# Mutating a minibinder against acyl carrier protein

The target is acyl carrier protein from Bacillota.

Target sequence: MMHFNDRQLDFLKAEFGKTREDVDAMSEDELLELSDACFDIELEGDIGEGSKMPDRCGIAASIVDLISTAGNEDL

Starting binder sequence: MDKEAFLKVLMATLRHLERFAEENPPLSERAARIKAEFRKGSFSEEELREIARQVLSLTESLIAVAGEKDRKGLIALRRMFIRKVRKAA

Structure prediction before any mutation:
């Protein structure tokens, strides 16, 4: 089980229509697909020092981080 | 090549890799050297491809020293990186 915070869950619901139950049921492959989609959203923002980035792009980046670093925990 | 998109992929990927490199000072230093390349501001296609090779090499080095916990995440990040740079190339 991934430990998404409230902002990440709000984002997943807003952007993909996914509830906590939906993400808790995702397979490893589905989580990787989600991460790939989040990476695309991250890339919509300006990246680099001093760049202004919409909140949604930053939240997307945090989800990519979470999925990447949680591979051994509850997947 | 879409240089702007390509550069964004390089920068975003490196940012994610920094999290894995935090525990390994030599690899963290390599990440910082690559990051410094981005300050140049203007790149030829050849320069961007070379930076991409450096990002990939760093990813492979991290995979090689990764514990079981990190290895799956790094392999997934590598896959995403390759797909996105190919899309931008």
């Amino acid at each position: 089980m991934m430990h998404f915070n409230d902002r990440q869950l709000d984002f997943l619901k807003a952007e993909f229509g996914k509830t906590r139950e939906d993400v808790d049921a995702m397979s490893e492959d589905e989580l990787l697909e989600l991460s790939d989609a989040c990476f695309d959203i991250e890339l919509e923002g300006d990246i680099g020092e001093g760049s202004k980035m919409p909140d949604r792009c930053g939240i997307a980046a945090s989800i990519v981080d979470l999925i990447s670093t949680a591979g051994n925990e509850d997947l | 090549m879409d240089k702007e998109a390509f550069l964004k992929v390089l920068m975003a990927t490196l940012r994610h890799l920094e999290r894995f490199a935090e525990e390994n000072p030599p690899l963290s230093e390599r990440a910082a050297r690559i990051k410094a390349e981005f300050r140049k501001g203007s790149f030829s296609e050849e320069e961007l491809r070379e930076i991409a090779r450096q990002v990939l090499s760093l990813t492979e080095s991290l995979i090689a020293v990764a514990g079981e916990k990190d290895r799956k995440g790094l392999i997934a990040l590598r896959r995403m990186f390759i797909r996105k740079v190919r899309k931008a190339a």

None of these binders has been made or assayed, so every structure and binding effect described here is a prediction.

## Step 1: His16Ile

What happens when isoleucine replaces His16 in the binder's first helix?

Result: The predicted effect is strongly negative. His16 lies against target Phe39, Glu42, Ala61 and Val64 and hydrogen-bonds to Glu42 and Asp65. With isoleucine, the binder cannot be placed reliably on the target. The site probably needs both the ring's shape and its polar nitrogens. The starting design remains the current lead.

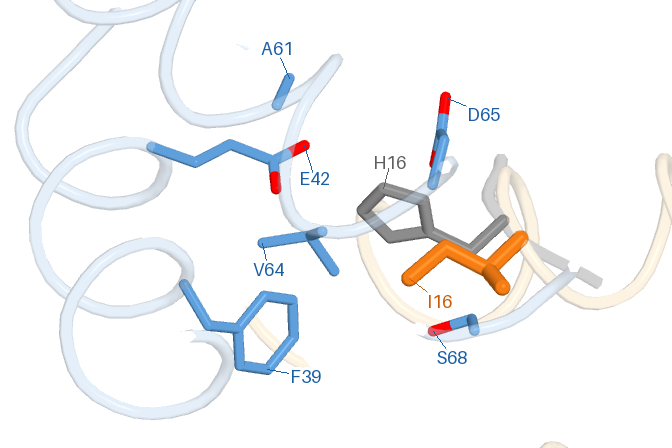
His16Ile, with the old side chain gray, the new one orange and target residues, including Phe39, Glu42 and Asp65, blue. These views use one predicted model apiece and draw its polar contacts as dashes; the discussion ignores those that don't recur across predictions.

## Step 2: Met11Arg

How does the binder fare with arginine in place of Met11 in helix 1?

Result: It is a poorer predicted binder, and the mutation is dropped. Methionine rests against target Ile47, whereas arginine only grazes Ile47 and Gly48. A charged side chain is presumably a worse partner for isoleucine's hydrocarbon surface.

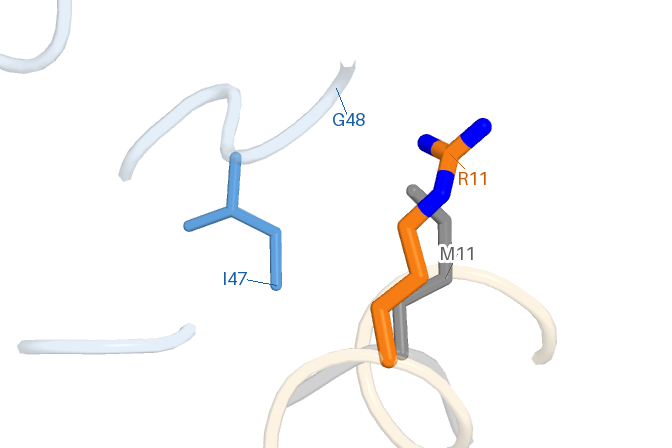
Met11Arg beside target Ile47 and Gly48.

## Step 3: Thr13Ser

Serine at binder position 13, in helix 1, keeps threonine's hydroxyl but lacks its methyl group. What follows?

Result: The mutation is computed to be favorable and joins the current lead. Both residues only brush target Phe39, so the local contacts do not explain the gain. Elsewhere, binder Leu77 now meets target Ser68, perhaps reflecting a small shift in how the helices sit.

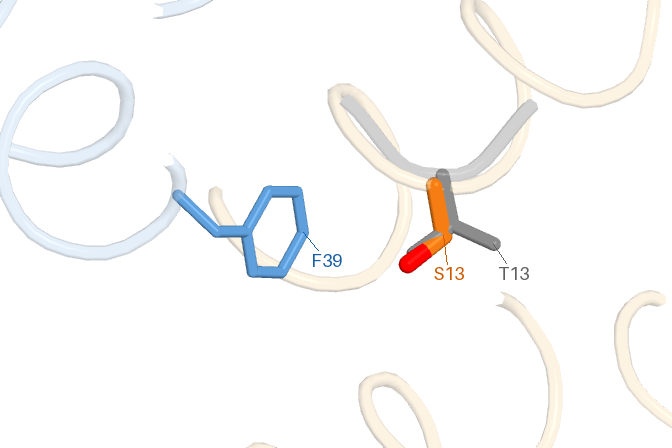
Thr13Ser near target Phe39.

## Step 4: Phe20Trp/Arg83Lys

What comes of a larger ring in binder helix 1 together with a shorter basic side chain in helix 4?

Result: The pair underperforms in silico and is discarded. Trp20 keeps the contact with target Ser68 and adds Thr69. Arg83 forms salt bridges with target Glu33 and Asp36, while lysine retains only Asp36. Binder Arg19 also loses its salt bridge to target Asp65, and binder Met80 its contact with target Ser35. Neither mutation can be blamed individually.

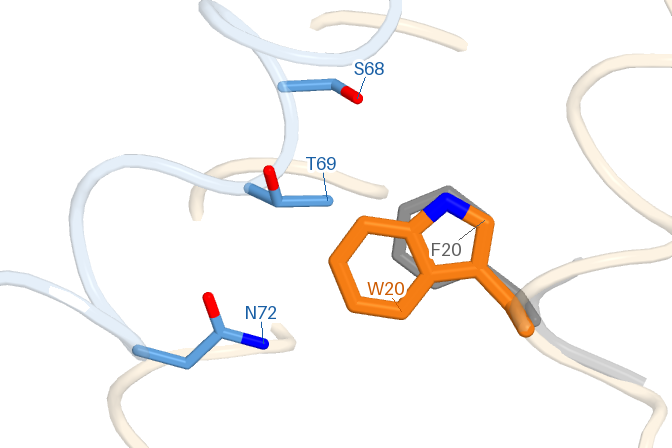
Phe20Trp with target Ser68, Thr69 and Asn72.

## Step 5: Arg71Pro

Does it matter if Arg71, in binder helix 4, becomes proline?

Result: The predicted effect is negative, so arginine stays. Neither residue has a lasting contact with the target, though binder Met80 slips away from target Ser35. Proline restricts the backbone and lacks an amide hydrogen, so it may disturb a helix that carries interface residues.

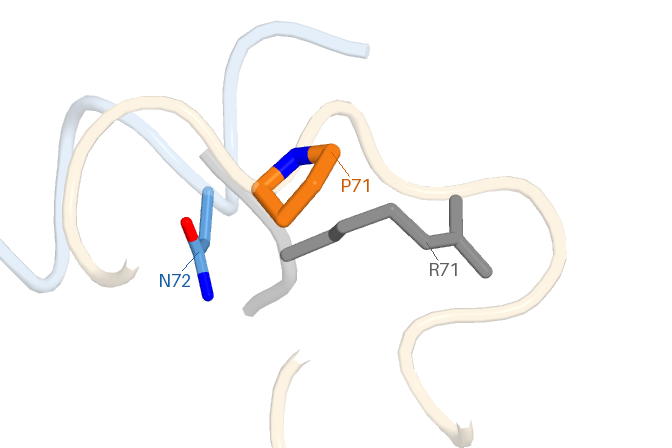
Arg71Pro near target Asn72.

## Step 6: Pro26Arg

What does exchanging Pro26 for arginine do in binder helix 2?

Result: Predicted binding is essentially unchanged, and the mutation is not kept. Position 26 is away from the target with either side chain, which probably explains the tolerance. A new contact between binder Arg19 and target Thr69 brings no evident benefit.

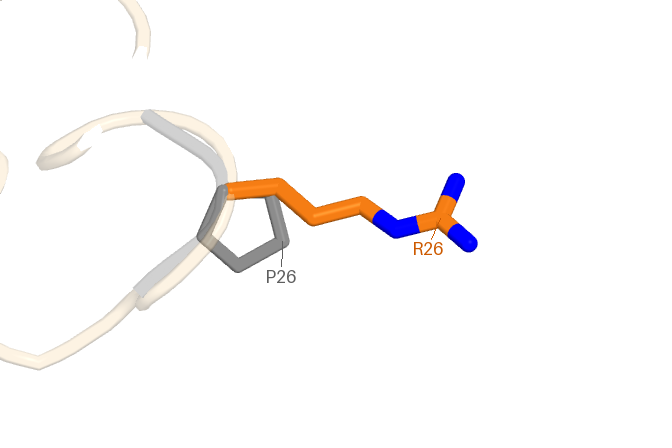
Pro26Arg, with no target residue near enough to show.

## Step 7: Val9Ile/Phe43Tyr

How does the binder respond to isoleucine at position 9 in helix 1 plus tyrosine at position 43 in a loop?

Result: The pair is computed to be neutral, and the current lead stands. Ile9 touches target Leu43 just as valine does, and neither ring at binder position 43 engages the target. Binder Arg19 gains target Thr69, while binder Met80 loses target Ser35.

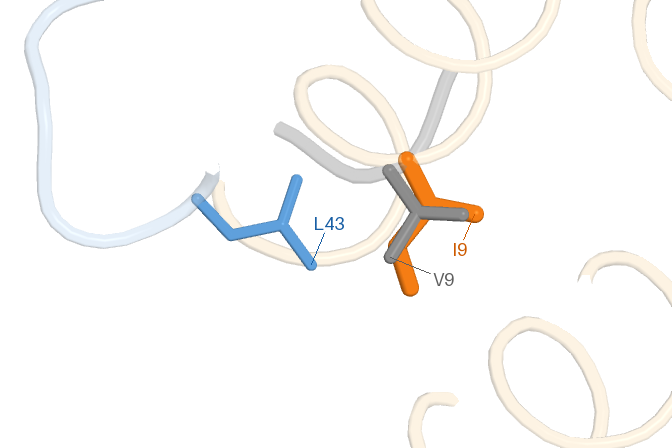
Val9Ile beside target Leu43.

## Step 8: Val9Ile/Glu29Arg

What if Val9Ile comes with a charge reversal in binder helix 2?

Result: This variant roughly matches the current lead in silico and is set aside. Ile9 again lies against target Leu43. Binder position 29 finds no consistent partner on the target with either charge, so the reversal likely has little to act on.

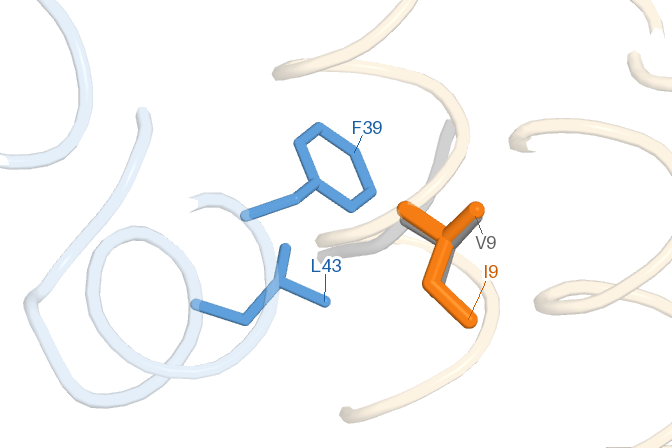
Val9Ile with target Phe39 and Leu43.

## Step 9: Val9Ile

What does the binder's Val9Ile mutation do alone?

Result: The predicted effect is neutral, and valine is retained. The extra carbon preserves the contact with target Leu43 without finding a new partner. This suggests that the two earlier pairs do not conceal a gain cancelled by a loss.

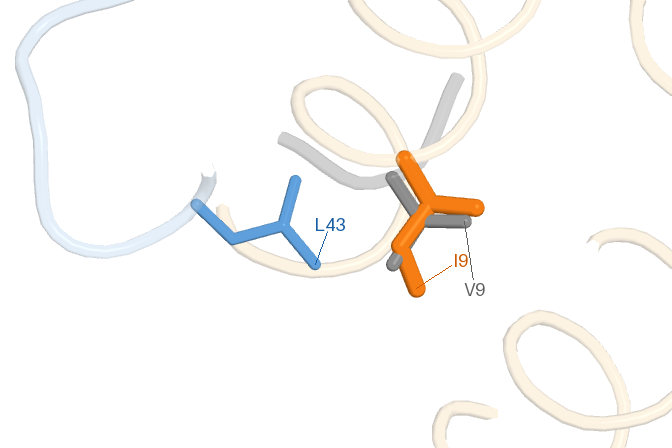
Val9Ile next to target Leu43.

## Step 10: Arg79Asp

Arg79 in binder helix 4 turns from basic to acidic. How does the design fare?

Result: It outperforms in silico and becomes the current lead. Arginine forms a salt bridge with target Glu33, whereas aspartate has no stable target contact. Binder Arg19 gains target Thr69, but binder Val9 and Met80 loosen from target Leu43 and Ser35, respectively. These contacts do not explain the improvement; evidently a modelled salt bridge is not always worth keeping.

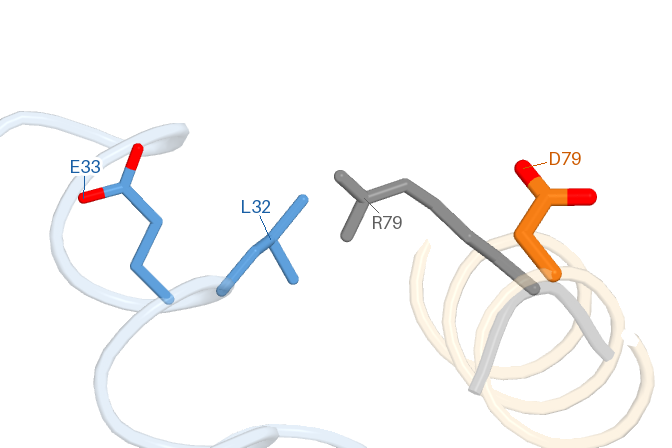
Arg79Asp near target Leu32 and Glu33.

## Step 11: Lys8Met

What is the effect of trading Lys8, in binder helix 1, for uncharged methionine?

Result: The trade is computed to be unfavorable and is rejected. Lysine hydrogen-bonds to the backbone of target Leu43 and Gly45 and leans on Ile47. Methionine offers only a nonpolar contact with Leu43. Lysine's amino group probably suits the backbone carbonyls exposed where the target helix gives way to a loop.

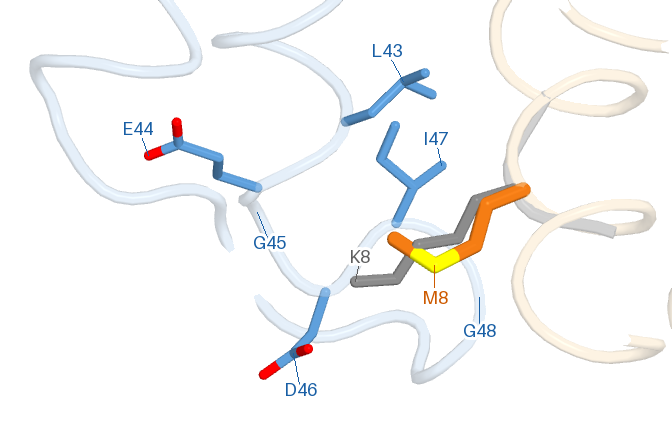
Lys8Met with the target stretch from Leu43 to Gly48.

## Step 12: Lys87Arg

How does arginine compare with lysine at position 87 in binder helix 4?

Result: The two are about equal in predicted binding, so lysine stays. Lys87 only skims target Asp40, while arginine forms a salt bridge with it. The added pairing may gain little over what both charges already get from water.

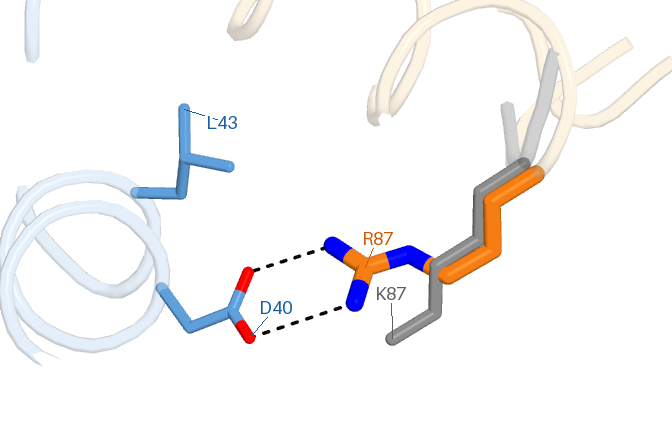
Lys87Arg with target Asp40 and Leu43.

## Step 13: Val9Phe

What happens with an aromatic ring at position 9 in binder helix 1?

Result: The variant is a poorer predicted binder and is not carried forward. In the current lead, valine makes only glancing contact with target Phe39 and Leu43; phenylalanine presses against both. Since isoleucine is tolerated here, the ring may be too bulky to sit comfortably, although the contacts alone show no penalty.

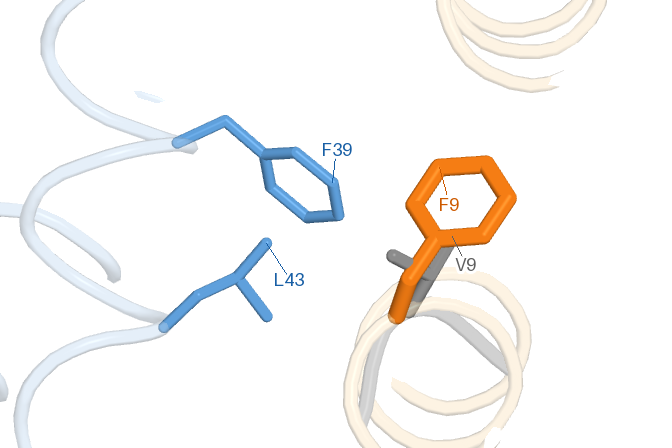
Val9Phe beside target Phe39 and Leu43.

## Step 14: Met80Phe

How does phenylalanine perform in place of Met80 in binder helix 4?

Result: Computed binding hardly moves, and methionine is kept. The ring preserves the contacts with target Asp36 and Phe39 and adds Ser35. Meanwhile, binder Lys8 loses its hydrogen bond to the backbone of target Leu43, so gains and losses may offset each other.

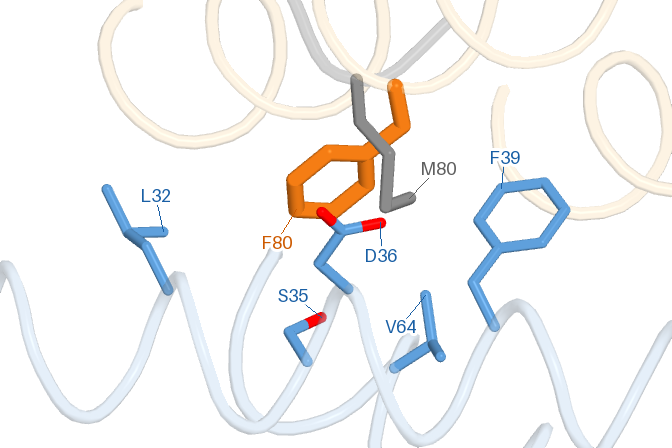
Met80Phe among target residues including Ser35, Asp36 and Phe39.

## Step 15: Lys72Phe/Lys84Glu

Two lysines in binder helix 4 change, one to an aromatic residue and one to an acid. What is the outcome?

Result: The pair underperforms severely in silico and is dropped. Phe72 exchanges a salt bridge with target Glu28 for packing against Glu28 and Leu32. Glu84 touches target Phe39 and Leu43, but forfeits lysine's salt bridges to Asp36 and Asp40 and puts a negative charge near Asp40. Lost attraction and added repulsion are plausible causes, though this step cannot divide the cost between the mutations.

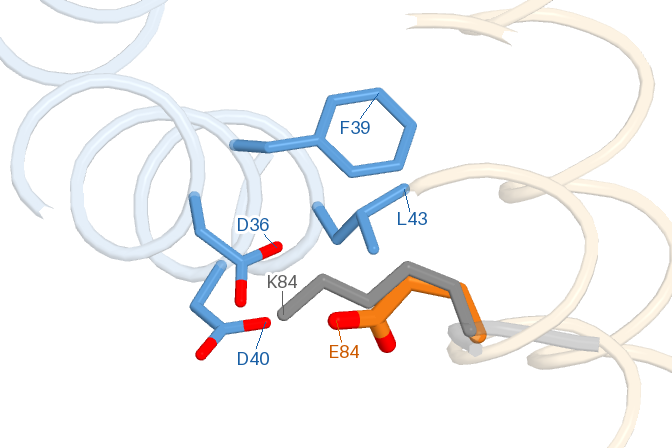
Lys84Glu with target Asp36, Phe39, Asp40 and Leu43.

## Step 16: His16Asn/Lys35Leu

What follows when the binder takes asparagine at position 16 in helix 1 and leucine at position 35 in helix 2?

Result: The combination is computed to be highly unfavorable, leaving the current lead in place. Asparagine scarcely reaches target Phe39, Glu42, Val64 and Asp65, and histidine's hydrogen bonds disappear. Binder position 35 has no steady hold on the target before or after. Given His16Ile, losing histidine is the likelier cause, but Lys35Leu is not examined alone.

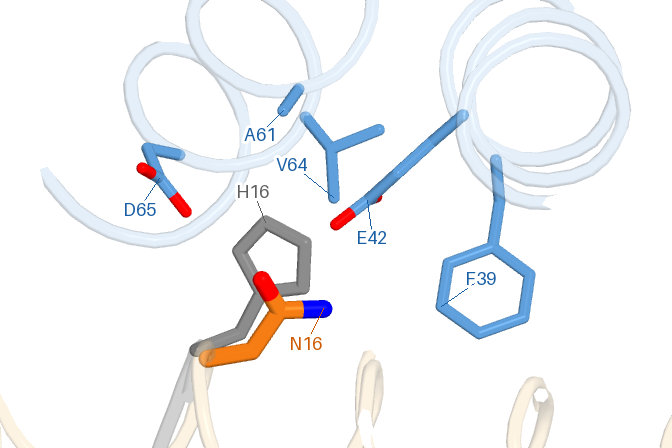
His16Asn with target Phe39, Glu42, Ala61, Val64 and Asp65.

## Step 17: Lys84Ala

What does trimming Lys84 to alanine do in binder helix 4?

Result: The predicted effect is negative, and lysine is retained. Alanine loses the salt bridges to target Asp36 and Asp40 and only grazes Phe39 and Leu43. Because no repelling charge is introduced, this suggests that lysine itself contributes, through its charge and its long stem against target Phe39.

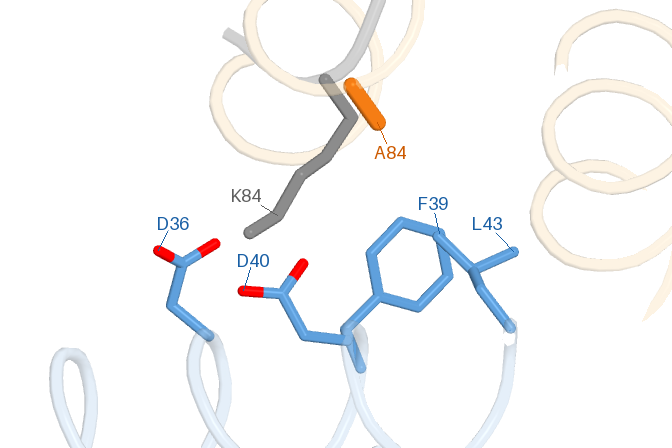
Lys84Ala near target Asp36, Phe39, Asp40 and Leu43.

## Step 18: Ala5Leu/Leu74Ile

How does the binder fare with leucine at position 5 in helix 1 and isoleucine at position 74 in helix 4?

Result: It is a better predicted binder and becomes the current lead. Unlike alanine, Leu5 just reaches target Leu43, and binder Lys8 and Val9 now settle against that residue too. Position 74 makes no sustained target contact in either form, and binder Arg39 loses a salt bridge with target Glu49. Closer packing around target Leu43 may explain the gain, but neither mutation is isolated.

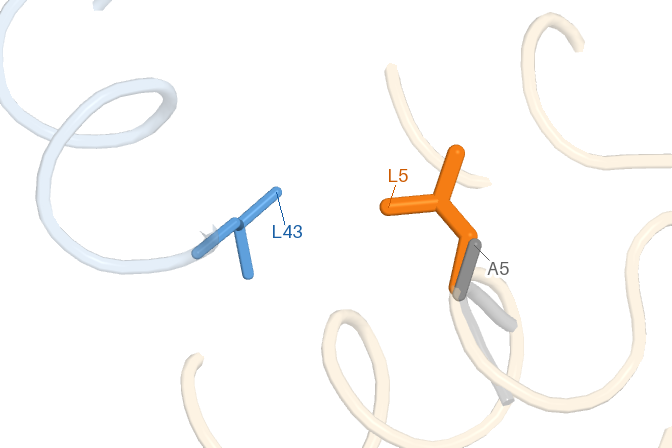
Ala5Leu beside target Leu43.

## The final design

The best design carries Ala5Leu/Thr13Ser/Leu74Ile/Arg79Asp. It is a far better predicted binder than the starting design, and its interface is modelled with confidence.

Final binder sequence: MDKELFLKVLMASLRHLERFAEENPPLSERAARIKAEFRKGSFSEEELREIARQVLSLTESLIAVAGEKDRKGIIALRDMFIRKVRKAA

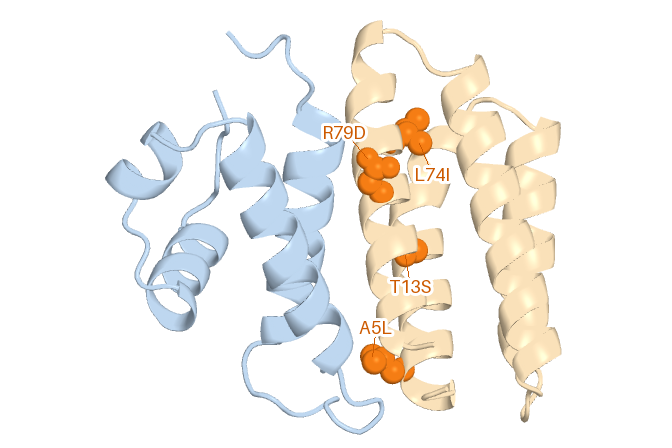
The final complex, with the target pale blue, the binder pale orange and side chains that differ from the start as orange spheres.

## What this target wants from a binder

The predictions favor a binder whose helices 1 and 4 cover target Phe39 and Leu43 and meet the surrounding acids with basic side chains. Binder His16 appears central, combining ring packing with hydrogen bonds to target Glu42 and Asp65. Lysine is favored at binder position 84, facing target Asp36 and Asp40, and at position 8, facing the backbone of target Leu43 and Gly45. Binder Arg15, Arg19, Lys72 and Arg83 add modelled salt bridges to target Glu42, Asp65, Glu28 and Asp36, respectively, though none is mutated alone.

Among the binder's nonpolar positions, the predictions favor valine or isoleucine at 9 and methionine over arginine at 11, and accept methionine or phenylalanine at 80. Binder Ala12 sits against target Phe39, and binder Phe20 and Leu77 against target Ser68. Binder Ser13, Asp79 and the Leu5/Ile74 pair are favored despite little direct contact.

The predictions argue against replacing binder His16, removing the positive charge at 8 or 84, or placing phenylalanine at 9 or proline at 71. An extra contact or salt bridge does not by itself make a better predicted binder.